# A nanobody against a Trm112 family protein

The target was a Trm112 family protein from Pirellulaceae.

Target sequence: MIDEKLLKWVRCPITGQNLHPADDSLLTALNEKISAGDLRDRSDQLVGESLQGGLVSENAEYLYPVRGGIPSLVADAAIELGD

Starting nanobody, numbered sequentially along the chain: EVQLVESGGGVVQPGGSLRLSCVASRITVPISYIAWYRQTPGNQRDWLATISPKGTKTYADSVKGRFTVSRDNAKNTVYLQMNSLRPEDTALYYCRDHSGRYWGQGTLVTVSS

Here is the predicted structure of the unmutated complex.
């Protein structure tokens, strides 16, 4: 899990908003799509590795993968929620 | 997949209050991240507030302190309580979940004397 203290220092690279840990139910739903080969990031690349966590923008439009406690905080790695 | 329907709009005087409702049509599907937006003619939709399944609430600076988002799981409904309304809050208000497909008709809020 990502250290909660780090969350106050990181921002969504697309919106500038604060980021919050994703709820487990969202991660489960996204990981089902990953397993089915149905999830792509903003660079239109298949997300092939399951998510151990995620950081969600305040408007809930973007999720950034967290793997091994390390977030992928770049616009191209974002998963657009609601597509 | 959750579908959301907005209601509760109306005409109010400046300084007044309204509570908007966002009802999920599929009761057995957990409410995920639900966000409120508003739109005036000729402009993009502006994000206002979000509530997570765990109840984490976030707000745009323009409405912080005046608007409160909340959820009633028993009714599968998310609310936007709007206080201290101003003429510039006049807009069509939408809710959206993280599945994102649904932009309904919205519910109109008019703030005028």
């Amino acid at each position: 899990m990502i250290d909660e203290k780090l969350l106050k220092w990181v921002r969504c690279p697309i919106t500038g908003q604060n980021l919050h840990p994703a709820d487990d139910s969202l991660l489960t739903a996204l990981n089902e799509k990953i397993s089915a080969g149905d999830l792509r990031d903003r660079s239109d690349q298949l997300v092939g590795e399951s998510l151990q966590g995620g950081l969600v923008s305040e408007n809930a439009e973007y999720l950034y993968p967290v793997r091994g406690g390390i977030p992928s905080l770049v616009a191209d790695a974002a998963i657009e929620l609601g597509d | 997949e959750v579908q959301l329907v907005e209601s509760g709009g109306g005409v109010v005087q400046p300084g007044g209050s309204l509570r908007l409702s966002c009802v999920a049509s599929r009761i057995t599907v957990p409410i995920s991240y639900i966000a409120w937006y508003r739109q005036t003619p000729g402009n993009q939709r502006d994000w206002l507030a979000t509530i997570s399944p765990k109840g984490t609430k976030t707000y745009a600076d323009s409405v912080k302190g005046r608007f409160t988002v909340s959820r009633d799981n028993a009714k599968n409904t998310v609310y936007l309580q709007m206080n201290s309304l101003r003429p510039e809050d006049t807009a069509l208000y939408y809710c959206r979940d993280h599945s994102g497909r649904y932009w309904g008709q919205g519910t109109l809020v008019t703030v005028s004397s």

Every structure and binding effect we will look at was predicted by computation, and none was measured in a laboratory.

## CDR1 and CDR3

Round one was p.Tyr33Val, in CDR1. As a variant of the starting design, our template, it was predicted to be a weaker binder. The binder's tyrosine had hydrogen-bonded to the backbone of target Asp23 while resting against Leu26 and Ala60. With valine, the complex could not be modelled reliably. Valine is short and has no hydroxyl, so it probably could neither span that surface nor supply the bond.

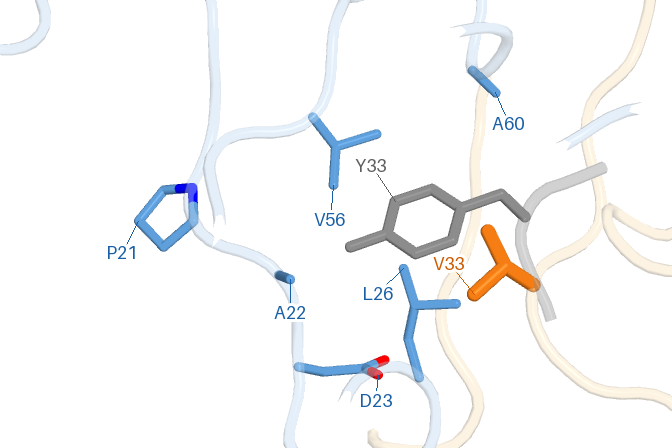
Here is p.Tyr33Val near target Asp23, Leu26 and Ala60, with the old side chain gray, the new one orange and the target's residues blue. Only one of the repeated predictions is pictured each time, with dashes for its possible hydrogen bonds; the text goes by what most predictions agree on, which may be fewer bonds.

Round two moved to CDR3. With p.Arg101Gly in place, the binder was predicted to outperform the template, and it became the new one. Both arginine and glycine only grazed target Gly82. The difference appeared nearby, where the binder's Arg96 gained a salt bridge to target Asp83. Shedding a long side chain may have given the loop freedom to settle against the target's C-terminal tail.

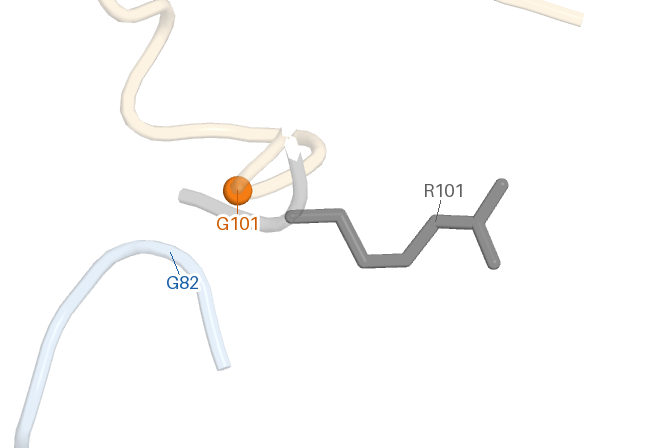
The substitution p.Arg101Gly is shown beside target Gly82.

What happened to predicted binding with p.His98Leu, in round three, was that it fell sharply. This CDR3 histidine had hydrogen-bonded to the backbone of target Asn59 and Ala60, leaned on Ala60 and Glu61, and paired its own backbone with that of Gly82. The leucine variant had no trustworthy placement on the target. A hydrocarbon side chain offers nothing to exposed peptide groups, which suggests that this position needed a polar one.

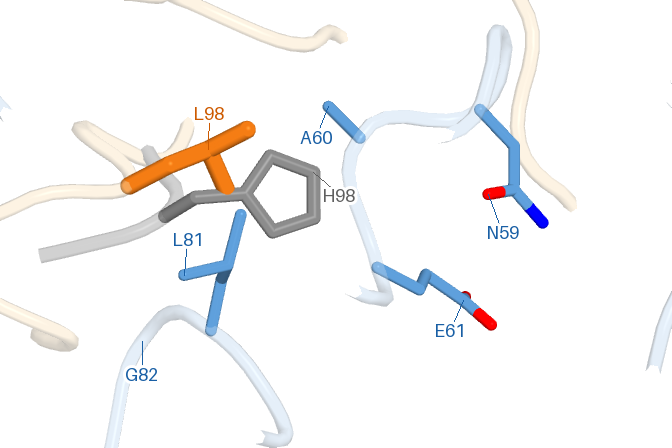
This view places p.His98Leu among target Asn59, Ala60, Glu61 and Gly82.

## CDR2 and its neighbours

In round four, the p.Pro53Ile variant bound the target worse in the prediction. The binder's proline had sat against target Asp23. Isoleucine kept that contact and added a backbone hydrogen bond to the same residue, so the contacts did not explain the loss. Perhaps proline's rigid ring had held CDR2 in a useful shape.

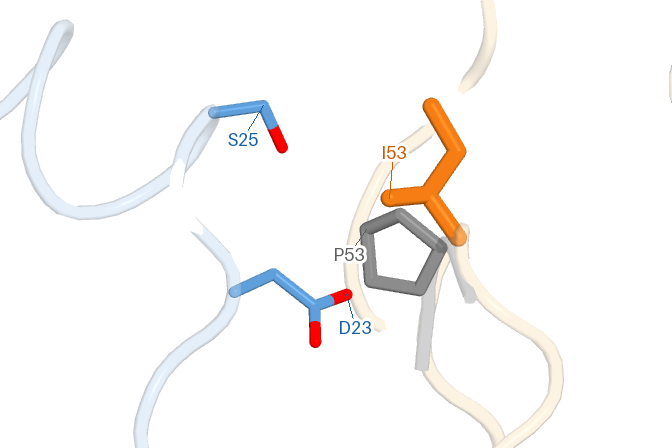
Here p.Pro53Ile appears with target Asp23 and Ser25.

When p.Lys54Trp was introduced next door in round five, predicted binding weakened greatly. Lysine had lain along target Asp23 and hydrogen-bonded to it through the binder's backbone. With tryptophan, no dependable arrangement of the complex emerged. A flexible, positive side chain plausibly suited this acidic stretch better than a bulky neutral ring, although the lysine had shown no salt bridge.

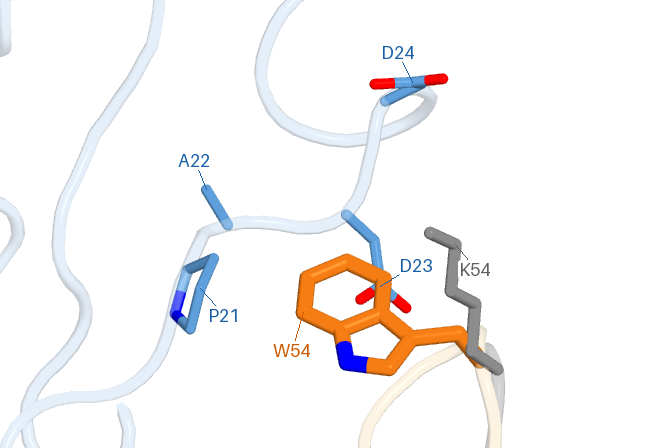
The p.Lys54Trp variant is laid onto the earlier design's pose, near target Pro21, Ala22, Asp23 and Asp24.

Round six combined p.Pro30Phe, p.Thr58Val and p.Gly100Leu, and this variant was expected to show much weaker binding than the template. On the binder, Pro30 had made no lasting contact and Gly100 had only brushed target Gly82. Thr58 had touched target His20 and Glu58 and hydrogen-bonded to the latter's backbone. The new complex was too uncertain to read. Lost polarity or altered loop shapes might have mattered, but we could not single out a substitution.

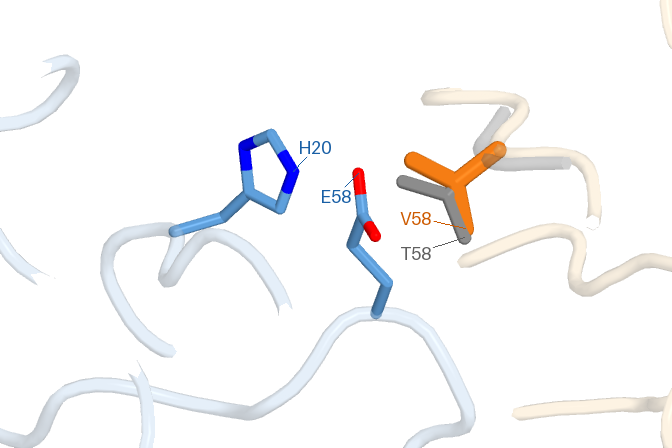
Of this round's substitutions, p.Thr58Val is drawn, with target His20 and Glu58.

Round seven brought p.Ser32Asn, p.Thr58Tyr and p.Ser99Val together. As a variant of the template, this was a stronger binder by prediction, and all three were carried forward. In CDR1, Ser32 had lacked a steady partner, whereas asparagine lightly met Ser25, Leu26 and Ala29 on a target helix. In CDR3, Ser99 had skimmed target Gly82, whereas valine nestled against Ala29. The binder's Tyr58 kept the contacts with target His20 and Glu58 without threonine's hydrogen bond.

Notice that the salt bridge from binder Arg96 to target Asp83 disappeared too, so neither that bridge nor threonine's bond was indispensable. A broad ring and a new nonpolar contact may have compensated, though the credit belonged to the set.

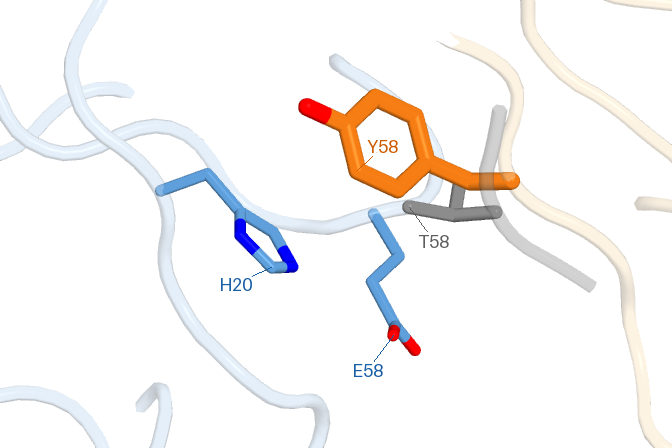
The substitution p.Thr58Tyr is shown against target His20 and Glu58.

## CDR3 between the target's loops and helix

Round eight returned to binder position 98. With p.His98Gln in place, the binder was predicted to outperform the template by a wide margin, and it took over that role. Glutamine kept histidine's hydrogen bonds to the backbone of target Asn59 and Ala60, the contact with Ala60 and the backbone pairing with Gly82. It gave up the contact with Glu61.

Around it, the binder's Arg96 now bonded to the backbone of target Leu81, and Val99 paired backbone to backbone with Gly82. My reading is that a flexible amide supplied the polarity leucine had lacked, while letting CDR3 lie more snugly along the tail than histidine's ring had.

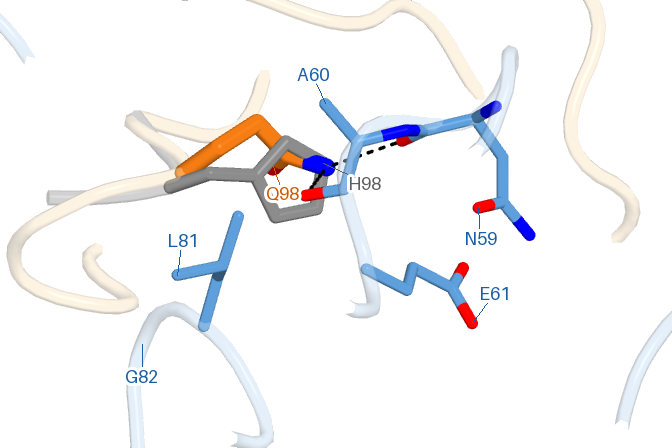
Here is p.His98Gln with target Asn59, Ala60, Glu61, Leu81 and Gly82.

With p.Val99Thr in round nine, modelled binding went down steeply. Threonine kept the backbone bond to target Gly82, but touched Leu26 where valine had touched Ala29. CDR1 changed as well: the binder's Ile31 gained a backbone bond to target Ser25, while Asn32 lost the bond it had by then formed to that serine's backbone. Binder Ser52 also let go of target Asp23. Since threonine is nearly valine's shape, its hydroxyl was probably a poor fit for this nonpolar patch of helix.

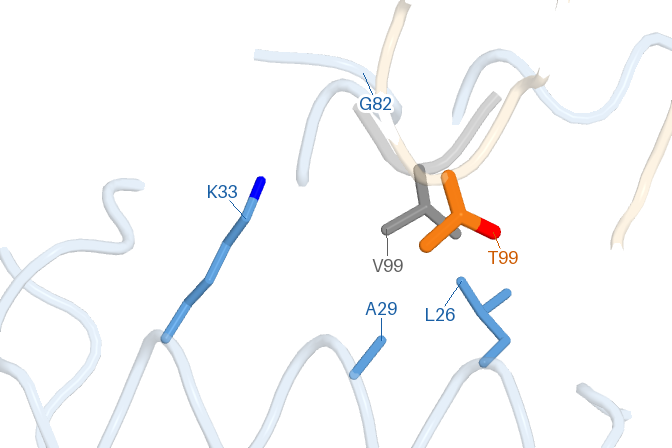
This close-up shows p.Val99Thr near target Leu26, Ala29, Lys33 and Gly82.

## The surface around target Asp23

Round ten tried p.Tyr33Val again, on the current template, and the variant was predicted to bind far worse. This time we could inspect the contacts. Tyrosine had bonded to the backbone of target Asp23 and pressed against Asp23, Leu26 and Ala60. Valine only just reached the latter two, and the binder's Val99 lost its backbone bond to target Gly82. That supported the idea that tyrosine's length and hydroxyl helped seat the whole binder.

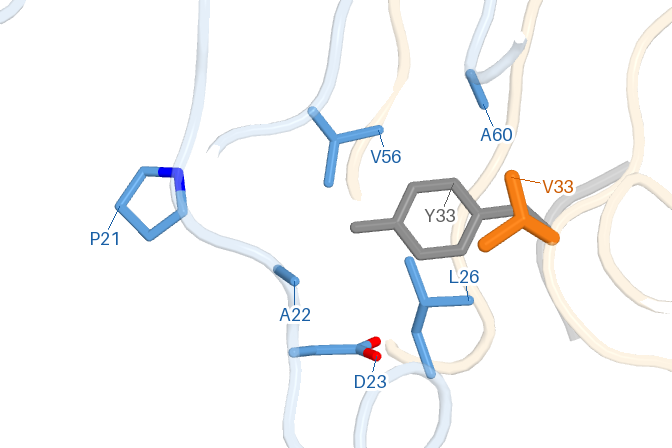
The substitution p.Tyr33Val is drawn among target Asp23, Leu26, Ala60 and their neighbours.

When round eleven introduced p.Tyr33Leu, p.Lys54Glu and p.Tyr58Gly, computed binding weakened greatly. Leucine still met target Leu26 and Ala60 but lost tyrosine's hold on Asp23. Glutamate kept lysine's contacts while bringing a negative charge close to that aspartate. Glycine lost the ring's contact with target His20 and scarcely reached Glu58. Although binder Thr50 gained contact with target Ala60, Arg96 and Val99 lost their bonds to the tail. Repulsion and lost surface could both have contributed, and this round could not separate them.

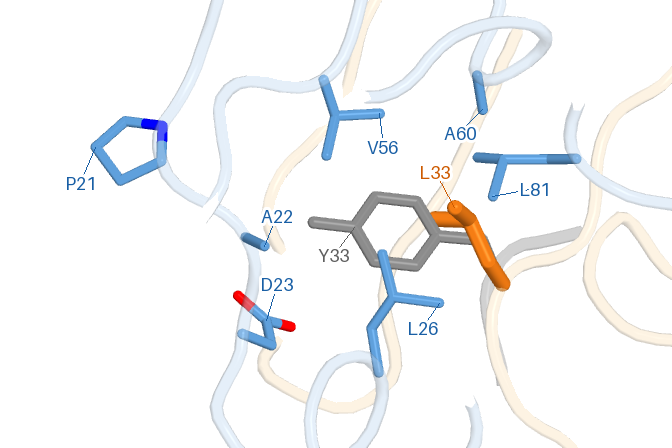
Here p.Tyr33Leu is shown with target residues including Asp23, Leu26, Ala60 and Leu81.

Round twelve's variant, carrying p.Ala35Leu, p.Pro53His and p.Arg96Lys, was expected to show weaker binding than the template. Alanine had grazed target Asn59, and leucine instead leaned on Ala60. Histidine traded proline's contact with target Asp23 for a backbone bond to it and a contact with Ser25. Lysine bonded to the backbone of target Gly82 and lay against it, where arginine had bonded to Leu81.

The binder's Asn32 and Gln98 added contacts with target Ser25 and Leu81, respectively. However, Tyr33 left target Ala60, and the framework's Tyr37 lost its hydrogen bond and contact with target Glu61. The larger leucine may have crowded those tyrosines, but it was never tested alone.

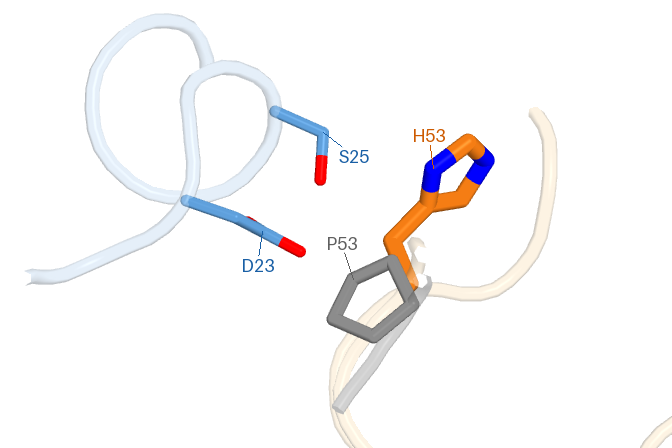
This view shows p.Pro53His beside target Asp23 and Ser25.

Round thirteen joined p.Ser52Tyr, p.Tyr58Phe and p.Gly101Pro. As a variant of the template, this was predicted to be a much weaker binder. Serine had hydrogen-bonded to target Asp23, whereas tyrosine reached over to His20 and the backbone of Ser57. Phenylalanine preserved the ring contacts with target His20 and Glu58, and proline, like glycine, only skimmed the tail.

Elsewhere, the binder's Thr50 moved its bond from target Glu58 to Asn59, Trp47 lost contact with Glu58, and Asn32 switched from the backbone of target Ser25 to its side chain. A large ring at binder position 52 could have forced this shift, though a stiffer CDR3 was another candidate.

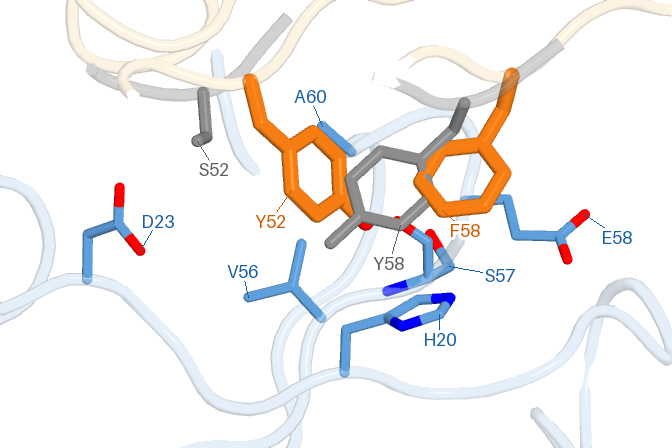
The substitutions p.Ser52Tyr and p.Tyr58Phe appear with target His20, Asp23, Ser57 and Glu58.

## Along the target's C-terminal tail

In round fourteen, with p.Arg96Glu in place, the binder was predicted to underperform the template badly. Arginine had bonded to the backbone of target Leu81. Glutamate bonded to the backbone of Asp83 instead, placing like charges close together, and binder Val99 lost its pairing with target Gly82. New links from binder Tyr33 to target Asp23 and from binder Arg45 to target Glu61, the latter a salt bridge, did not make up for it. The acidic tail probably disfavored another negative charge.

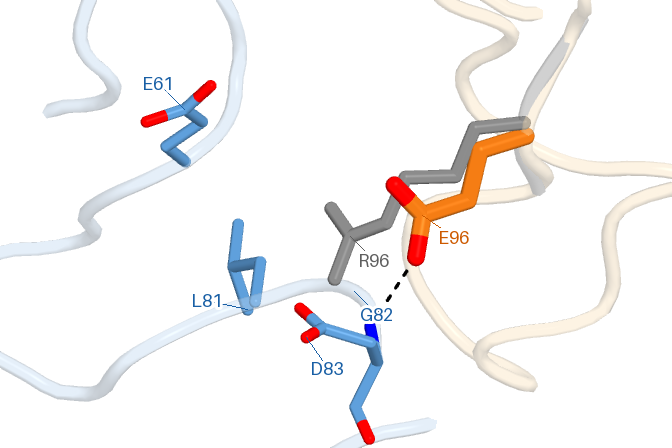
Here is p.Arg96Glu near target Glu61, Leu81, Gly82 and Asp83.

What p.Gly101Ser did to predicted binding in round fifteen was to lower it. Serine hydrogen-bonded to the backbone of target Gly82, which glycine had merely brushed, and binder Tyr33 gained contact with target His20. But binder Val99 lost its own bond to Gly82. Even a small side chain here may have disturbed the way CDR3 lay along the tail.

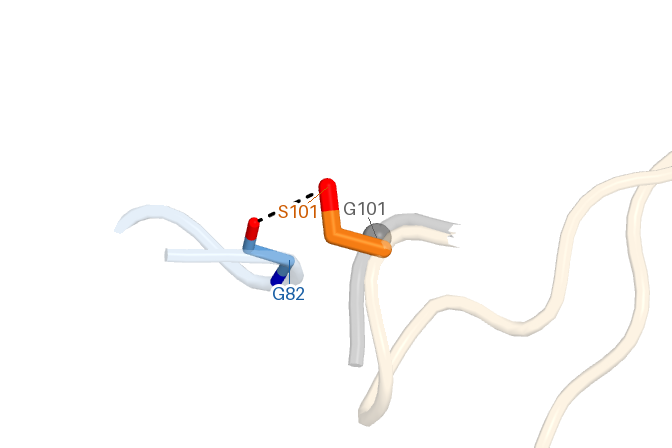
The substitution p.Gly101Ser is drawn next to target Gly82.

In round sixteen, the variant with p.Lys54Asp, p.Tyr58Trp and p.Gly101Ala bound worse in the prediction. Aspartate lost lysine's contacts with target Asp23 and set a like charge beside it. Tryptophan covered target His20 and Glu58 as tyrosine had, and alanine pressed on Gly82 more than glycine had. The binder's Ser52, Arg96 and Val99 lost their bonds to target Asp23, Leu81 and Gly82, respectively. Charge repulsion and a displaced CDR3 were both plausible causes, with no way to apportion them.

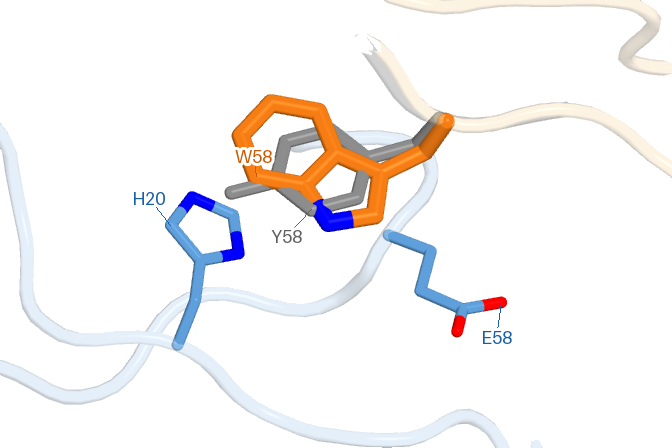
This close-up shows p.Tyr58Trp against target His20 and Glu58.

## The interface as a whole

The best design overall was the template from round eight, carrying p.Ser32Asn, p.Thr58Tyr, p.His98Gln, p.Ser99Val and p.Arg101Gly. Its interface was modelled with confidence, and it was predicted to bind far better than the starting nanobody.

Final sequence: EVQLVESGGGVVQPGGSLRLSCVASRITVPINYIAWYRQTPGNQRDWLATISPKGTKYYADSVKGRFTVSRDNAKNTVYLQMNSLRPEDTALYYCRDQVGGYWGQGTLVTVSS

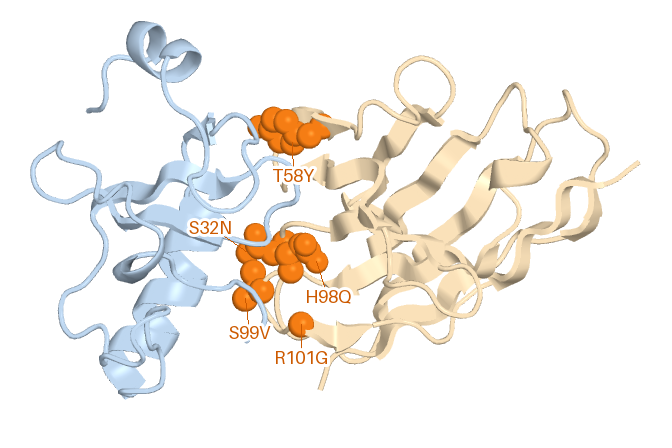
The whole final complex is shown with the target pale blue, the binder pale orange and the side chains that differ from the start as orange spheres.

So what did this target want? In CDR3, the predictions favored a flexible polar residue at 98, glutamine, to meet the backbone of target Asn59 and Ala60. They favored nonpolar valine at 99 against target Ala29, arginine at 96 toward Leu81, and no side chain at 101. Together these let the loop pair with the backbone of the target's tail.

Around target Asp23, they favored the binder's long, hydroxyl-bearing Tyr33, rigid Pro53 and flexible, positive Lys54. The case for small, polar Ser52, for Asn32 beside target Ser25 and for an aromatic ring at binder position 58 was less direct, because those positions changed only in combinations. Binder Tyr37, Trp47 and Thr50 held the target's loop from Glu58 to Glu61 and were never substituted.

The predictions argued against shortening binder Tyr33, putting a purely hydrophobic side chain at 98 or a hydroxyl at 99, adding bulk at 54, and bringing negative charges near target Asp23 or Asp83. They also favored keeping the existing backbone bonds over collecting new contacts, since a new hydrogen bond or salt bridge often came with a loss elsewhere.